# Editing a helical minibinder against a bacterial CoA-binding protein

The target was a bacterial CoA-binding protein, possibly a single domain of it: MTMSTEKDVSVVILGLSDDPSRYAYKAAQRLKDSSYNNVKGVHPSAKPVLGFPVVQSLADIKDPIHTLTIYLNPTKIDPLFEAVLKAKPKRIIFNPGTEHPTLMRIAKQKGIQVIEACTLVLLASKQF

The starting design was a minibinder of 64 residues: QMSEEEKVEFLLDIALDVVRQLKEDGNERGLRSRMRMMERQLRAVFPGEVAERAIEEFRRRMLQ

In silico complex, binder last:
């Protein structure tokens, strides 16, 4: 096992569809261009995006998740509360327009780092 | 390799694009919250003087 782990951390994009006009897709492209090797998407279509696997449900991801970046509006987040909390990522990024105060509060209580940030800005500035 | 000015413009374009829909929808509280988020990120990326110029320009473009 090599120690080059920063780009091997598990990143999950919640709301990743095969639509280049969407910010989730642009984030996936930037992750790929930045050589992140362990990226998965979650979307009902389950359609691979940019060579990254996409599963229908967050519950289908059995491996530990380092970063969960959310690209769903709060209404679509409501039915996913338990799945997100069970996944217990090291951190959750709430992109602009995805902030869910209740989930953010509960995630913080469970020791999950909560970040309100644009993932694209974090990647472009090498702060991801 | 991007210059500092090119990096500023690139990040401003992203920030503006992300929040402009809220401006068009007239969601003033949502817009103000998102603008504060983008300003925090600009301050985290650039040194003080550059960040303040970028934030000033960000605010100026949002008023147009």
């Amino acid at each position: 096992m090599t120690m080059s782990t920063e780009k091997d951390v598990s990143v999950v994009i919640l709301g990743l569809s095969d639509d280049p006009s969407r910010y989730a897709y642009k984030a996936a492209q930037r992750l790929k261009d930045s050589s992140y090797n362990n990226v998965k998407g979650v979307h009902p279509s389950a359609k691979p995006v940019l060579g990254f696997p996409v599963v229908q449900s967050l519950a289908d991801i059995k491996d530990p998740i380092h970063t969960l970046t959310i690209y769903l509006n709060p209404t679509k987040i409501d039915p996913l509360f338990e799945a997100v909390l069970k996944a217990k990522p090291k951190r959750i990024i709430f992109n602009p327009g995805t902030e869910h105060p209740t989930l953010m509060r509960i995630a913080k209580q469970k020791g999950i780092q909560v970040i309100e940030a644009c993932t694209l800005v974090l990647l472009a500035s090498k702060q991801f | 390799q991007m210059s500092e000015e090119e990096k500023v413009e690139f990040l401003l374009d992203i920030a503006l694009d992300v929040v402009r829909q809220l401006k068009e929808d007239g969601n003033e509280r949502g817009l103000r919250s998102r603008m504060r988020m983008m300003e925090r990120q600009l301050r985290a990326v650039f040194p003080g003087e550059v960040a303040e110029r970028a934030i000033e320009e960000f605010r100026r473009r949002m008023l147009q």

The site on the target combined a largely nonpolar stretch from Ala117 to Ser125 with a loop carrying Pro96 and Gly97. It also included the acidic Glu99 and Glu116, and Tyr23 with its basic neighbours Arg22, Lys26 and Arg30.

Every structure here, and every gain, loss or lack of change, was computed rather than measured. Each trial edited the incumbent, the best design up to that point.

## Trial 1: Gln41Leu

Leucine replaced Gln41 in binder helix 2, trading an amide for hydrocarbon. The starting design had no reliable placement on the target, so none of its residues had assignable partners. The modelled interface deteriorated, and the placement remained too uncertain to show why.

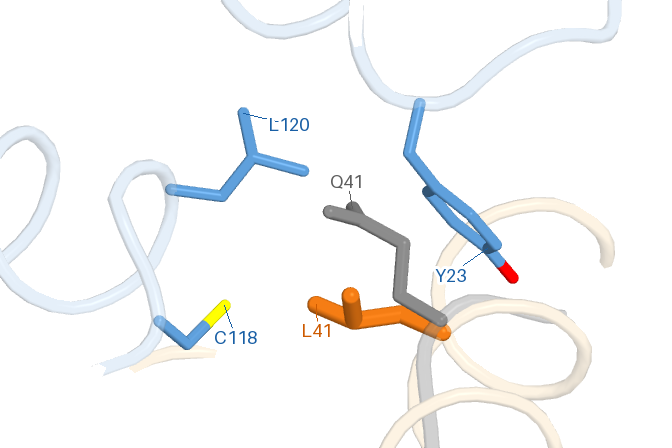
Gln41Leu near target Tyr23, Cys118 and Leu120, with the old binder superposed on the new pose, the old side chain gray, the new one orange and target residues blue. Throughout, dashed lines are the polar contacts of just the one model drawn; the discussion ignores those that don't recur across predictions.

## Trial 2: Leu11Gly, Arg40Pro and Gln41Tyr

These edits changed Leu11 in helix 1 and Arg40 and Gln41 in helix 2, all without known partners. The result was a poorer modelled interface and no settled pose. Glycine and proline both tend to destabilize helices, which may have contributed.

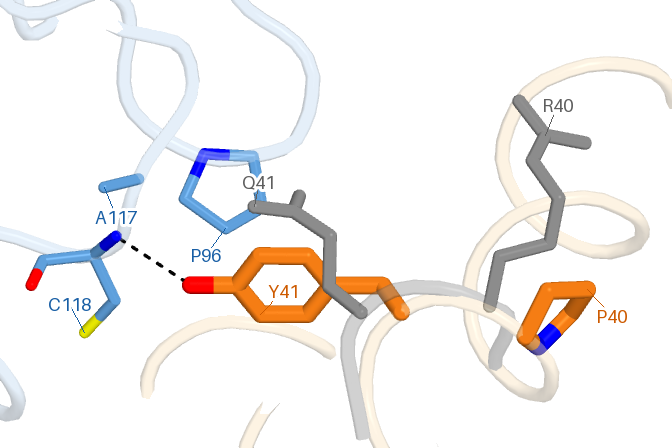
Gln41Tyr and Arg40Pro near target Pro96, Ala117 and Cys118, with the old binder overlaid on the new pose.

## Trial 3: Gln41Ile

Gln41, its contacts unknown, became a β-branched isoleucine. The modelled interface deteriorated, again without a dependable pose. Taken with the leucine result, this suggested that extra hydrophobicity here could not anchor the binder.

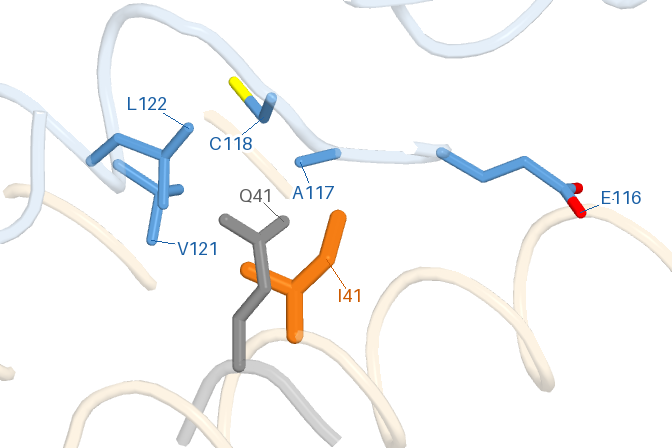
Gln41Ile with target Glu116, Ala117, Cys118, Val121 and Leu122.

## Trial 4: Asp17Val

Valine removed the negative charge of Asp17, a helix 1 residue with no assigned partner. This made the modelled interface worse, and no trustworthy contacts emerged to explain it.

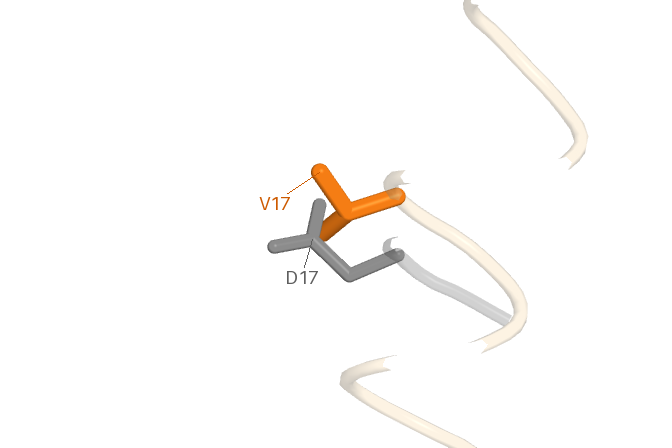
Asp17Val, with the old binder overlaid on the new pose and no target residue near enough to draw.

## Trial 5: Val18Asp, Arg40Asn and Ala44Leu

Helix 1 gained a charge in place of Val18, while helix 2 lost one at Arg40 and gained bulk at Ala44. None had defined contacts. The modelled interface deteriorated, and with the binder still unplaced, no single edit could be blamed.

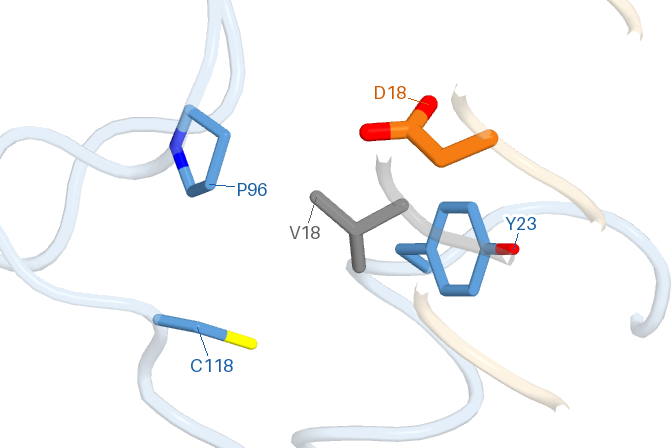
Val18Asp with target Tyr23, Pro96 and Cys118.

## Trial 6: Val45Thr

Val45 in helix 2, also without known contacts, became threonine, which has a similar shape but carries a hydroxyl. The modelled interface was essentially unchanged and the pose stayed uncertain, so valine was retained.

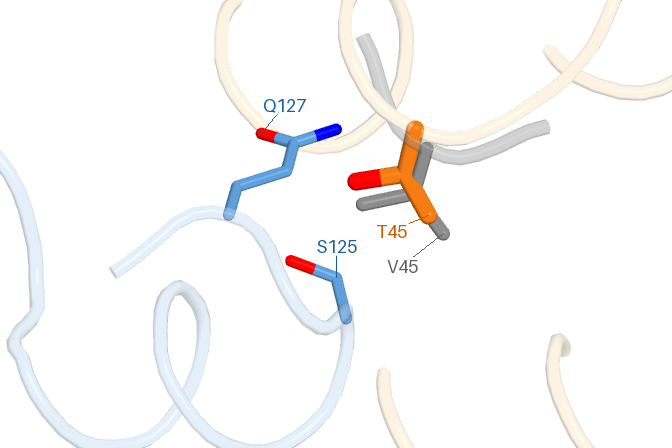
Val45Thr with target Ser125 and Gln127.

## Trial 7: Met38Ala

Met38 in helix 2, whose partners were undefined, was cut back to alanine. A deterioration of the modelled interface followed. Lost nonpolar surface was a possible cause, though there was no reliable pose to support that.

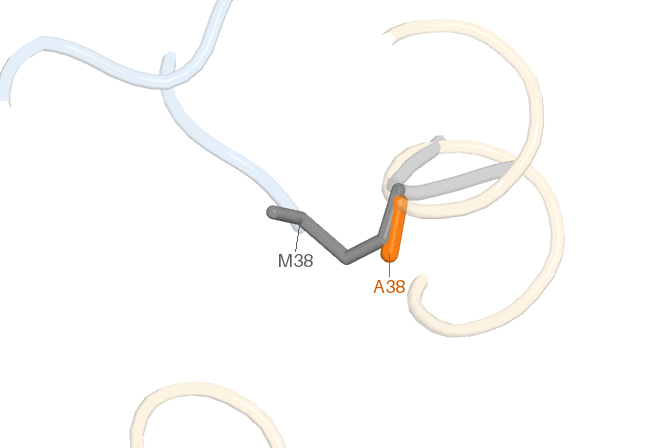
Met38Ala, with the old binder superposed on the new pose and no target residue within drawing range.

## Trial 8: Arg34Met, Met38Lys and Arg40Glu

Along helix 2, these edits removed a charge at position 34, added one at 38 and reversed one at 40. None of the old residues had established contacts. The modelled interface deteriorated and the pose remained unresolved, leaving the starting design as the incumbent.

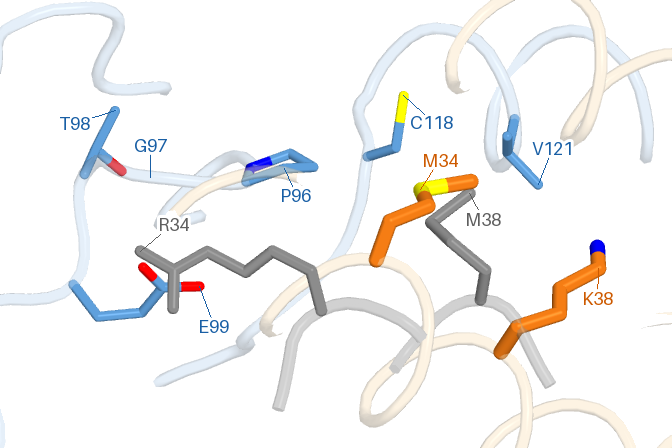
Arg34Met and Met38Lys with target Pro96 to Glu99, Cys118 and Val121.

## Trial 9: Arg34Leu

Arg34 in helix 2, with no assignable partner, was changed on its own to leucine. The modelled interface improved greatly, and this design became the incumbent.

The binder now had a defined pose, with Leu34 resting against target Pro96 and Cys118. A proline ring and a cysteine offer a nonpolar surface that probably suited compact leucine better than long, charged arginine. Methionine in trial 8 was also nonpolar, but it may have fitted less well, or its companion edits may have masked a benefit.

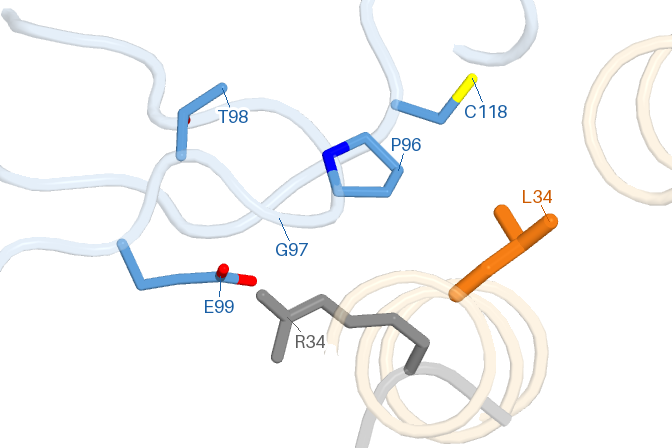
Arg34Leu with target Pro96 to Glu99 and Cys118.

## Trial 10: Arg29Glu, Ser33Ala and Met37Glu

All three edited residues lay in helix 2. Arg29 had formed a salt bridge with target Glu99 and a hydrogen bond to the Gly97 backbone. Ser33 had hydrogen-bonded to the same glutamate, and Met37 had lain against target Asn95, Pro96, Glu116 and Ala117.

The modelled interface deteriorated sharply, and the binder lost its defined pose. The new glutamates plausibly repelled target Glu99 and Glu116 while hydrogen bonds and packing were also removed, but the edits' separate costs were unknown.

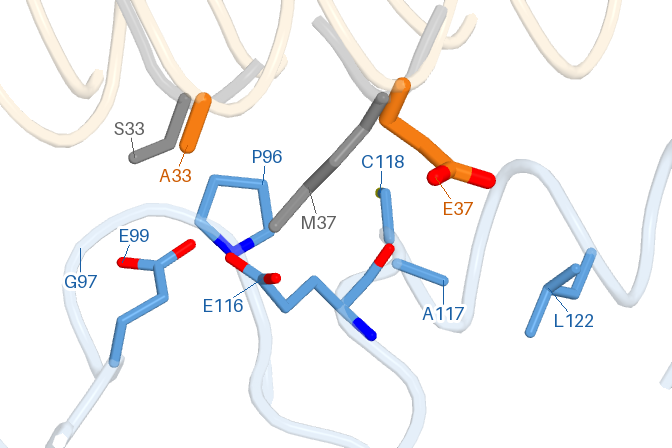
Met37Glu and Ser33Ala with target residues including Pro96, Glu99, Glu116 and Ala117.

## Trial 11: Leu11Asn

Asparagine replaced Leu11 in helix 1, which had touched target Ala124 and Ser125. The modelled interface became much worse. Asn11 kept the Ser125 contact but lost Ala124, and a new contact between binder Val45 and target Ser125 did not compensate. A polar amide was probably a poor cover for the alanine's methyl group.

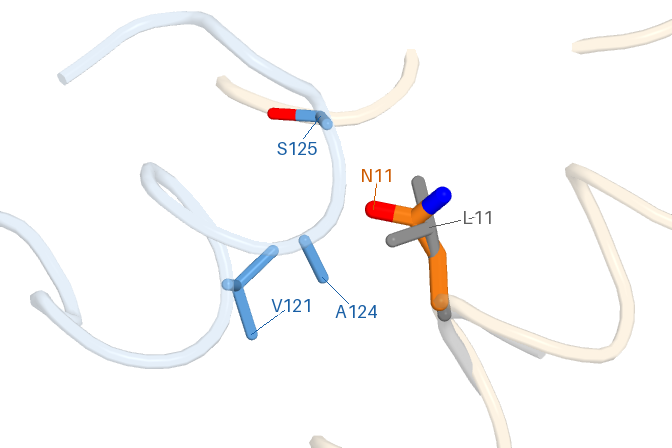
Leu11Asn with target Val121, Ala124 and Ser125.

## Trial 12: Gln41Asn

This edit shortened Gln41 by one methylene. In the incumbent, it had nestled against target Ala117, Val121 and Leu122 and hydrogen-bonded to the Cys118 backbone. The modelled interface held about level, and the edit was not kept.

Asn41 still touched target Val121 and bonded to Ser125 instead. A backbone hydrogen bond to target Tyr23 shifted from binder Leu22 to Asp17, Leu22 stopped packing against that ring, and binder Met37 lost target Asn95. The new contacts seemed roughly to offset the losses.

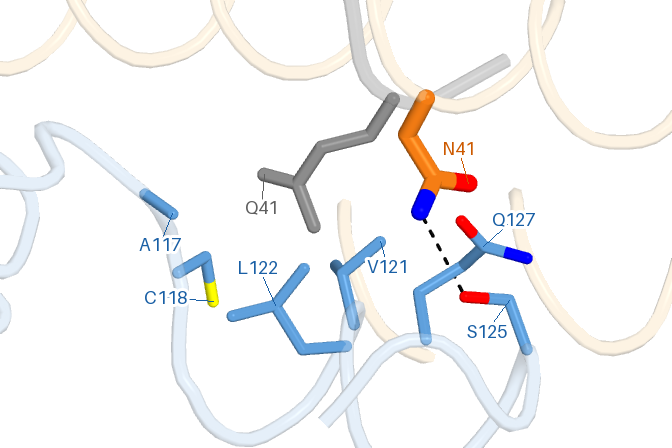
Gln41Asn with target Ala117, Cys118, Val121, Leu122, Ser125 and Gln127.

## Trial 13: Lys7Phe, Phe10Tyr and Asn27Asp

Two edits fell in helix 1, where Lys7 had no persistent partner and Phe10 touched target Ala124. The third made an aspartate of loop residue Asn27, which only grazed target Gly97. Together they improved the modelled interface, and all passed into the new incumbent.

Phe7 lay against target Ser125, while Tyr10 kept the Ala124 contact and added a hydrogen bond to target Arg30. Asp27 still just brushed Gly97, and binder Asp25 gained a salt bridge with target Arg22. Broader engagement of helix 1 was a likely reason, although no edit was tested alone.

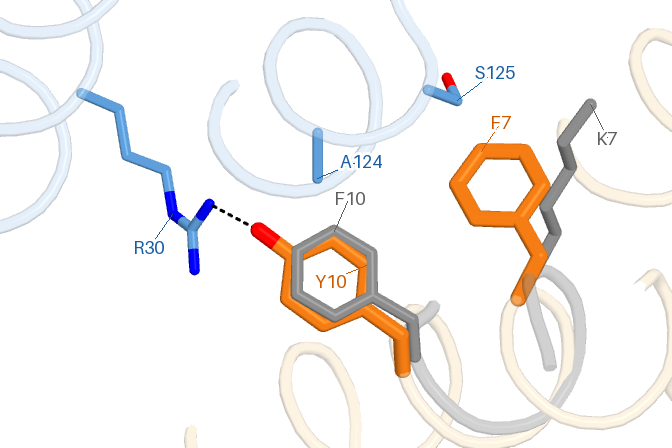
Phe10Tyr and Lys7Phe with target Arg30, Ala124 and Ser125.

## Trial 14: Glu39Lys

Lysine reversed the charge of Glu39 in helix 2, which had no lasting target contact. The modelled interface showed no real change, and the incumbent stood. Lys39 found no partner either, and a new salt bridge from binder Arg36 to target Glu116 brought no evident benefit.

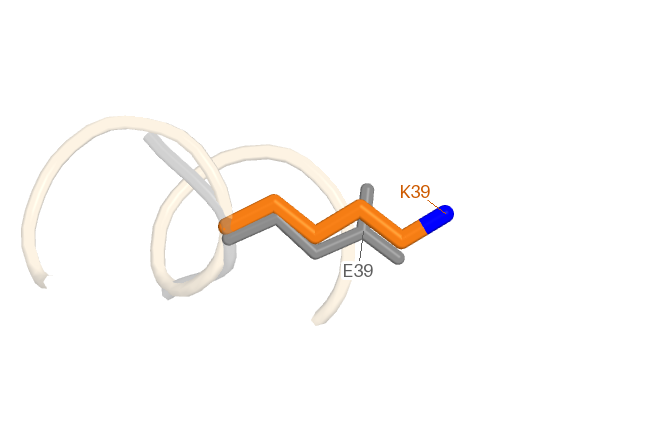
Glu39Lys, with no target residue close enough to show.

## Trial 15: Gln1Ser, Pro47Glu and Arg53Glu

These edits altered N-terminal Gln1, loop residue Pro47 and Arg53 in helix 3, none of which consistently touched the target. The modelled interface stayed much the same, so they were dropped. The replacements also made no stable contacts, which probably explained the indifference.

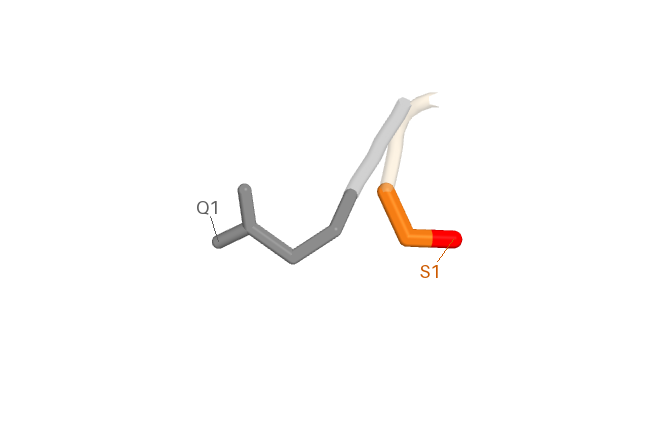
Gln1Ser, with no target residue near enough to draw.

## Trial 16: Met35Tyr

Tyrosine replaced Met35, which adjoined Leu34 in helix 2 but had no regular target partner. The modelled interface neither improved nor deteriorated appreciably, and methionine stayed. The ring gained no lasting contact, suggesting that this position faced away from the site.

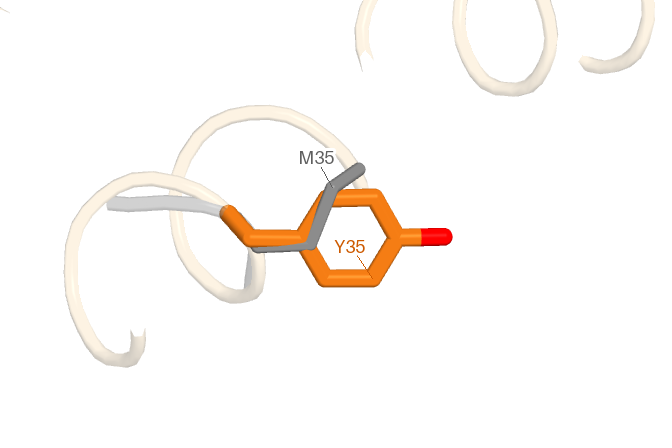
Met35Tyr, with no target residue within drawing range.

## The resulting design and what the target favors

The best design came from trial 13 and carried Lys7Phe, Phe10Tyr, Asn27Asp and Arg34Leu: QMSEEEFVEYLLDIALDVVRQLKEDGDERGLRSLMRMMERQLRAVFPGEVAERAIEEFRRRMLQ

Its modelled interface was far better than that of the starting design and was predicted with confidence.

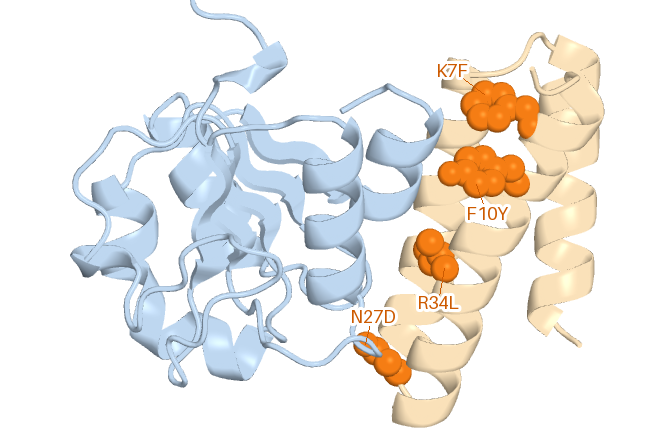
The whole final complex, with the target pale blue, the binder pale orange and side chains that differ from the start as orange spheres.

The predictions favored a nonpolar centre on binder helix 2, above all leucine at position 34 against target Pro96 and Cys118. Met37 packed alongside it, Met38 covered target Val121, and Val45 met target Gln127. Polar groups bordered this centre, with Ser33 bonding to target Glu99 and Arg40 to the backbone of target Glu116. Either amide served at position 41, where nonpolar replacements fared worse, though these were tried only before a pose had emerged.

On helix 1, the predictions favored leucine at position 11 against target Ala124 and Ser125 and, as part of a joint edit, aromatic rings at 7 and 10. Binder Ile14 met target Arg30 and Leu120, while Val18, Gln21 and Leu22 gathered around target Tyr23. Binder Asp17 and Asp25 paired with target Lys26 and Arg22, respectively.

The changes to avoid, by these predictions, were a charged arginine at position 34, a small polar residue at 11, and the combination of acids at 29 and 37 with loss of the Ser33 hydroxyl. Edits at the noncontacting positions 1, 35, 39, 47 and 53 offered no computed advantage.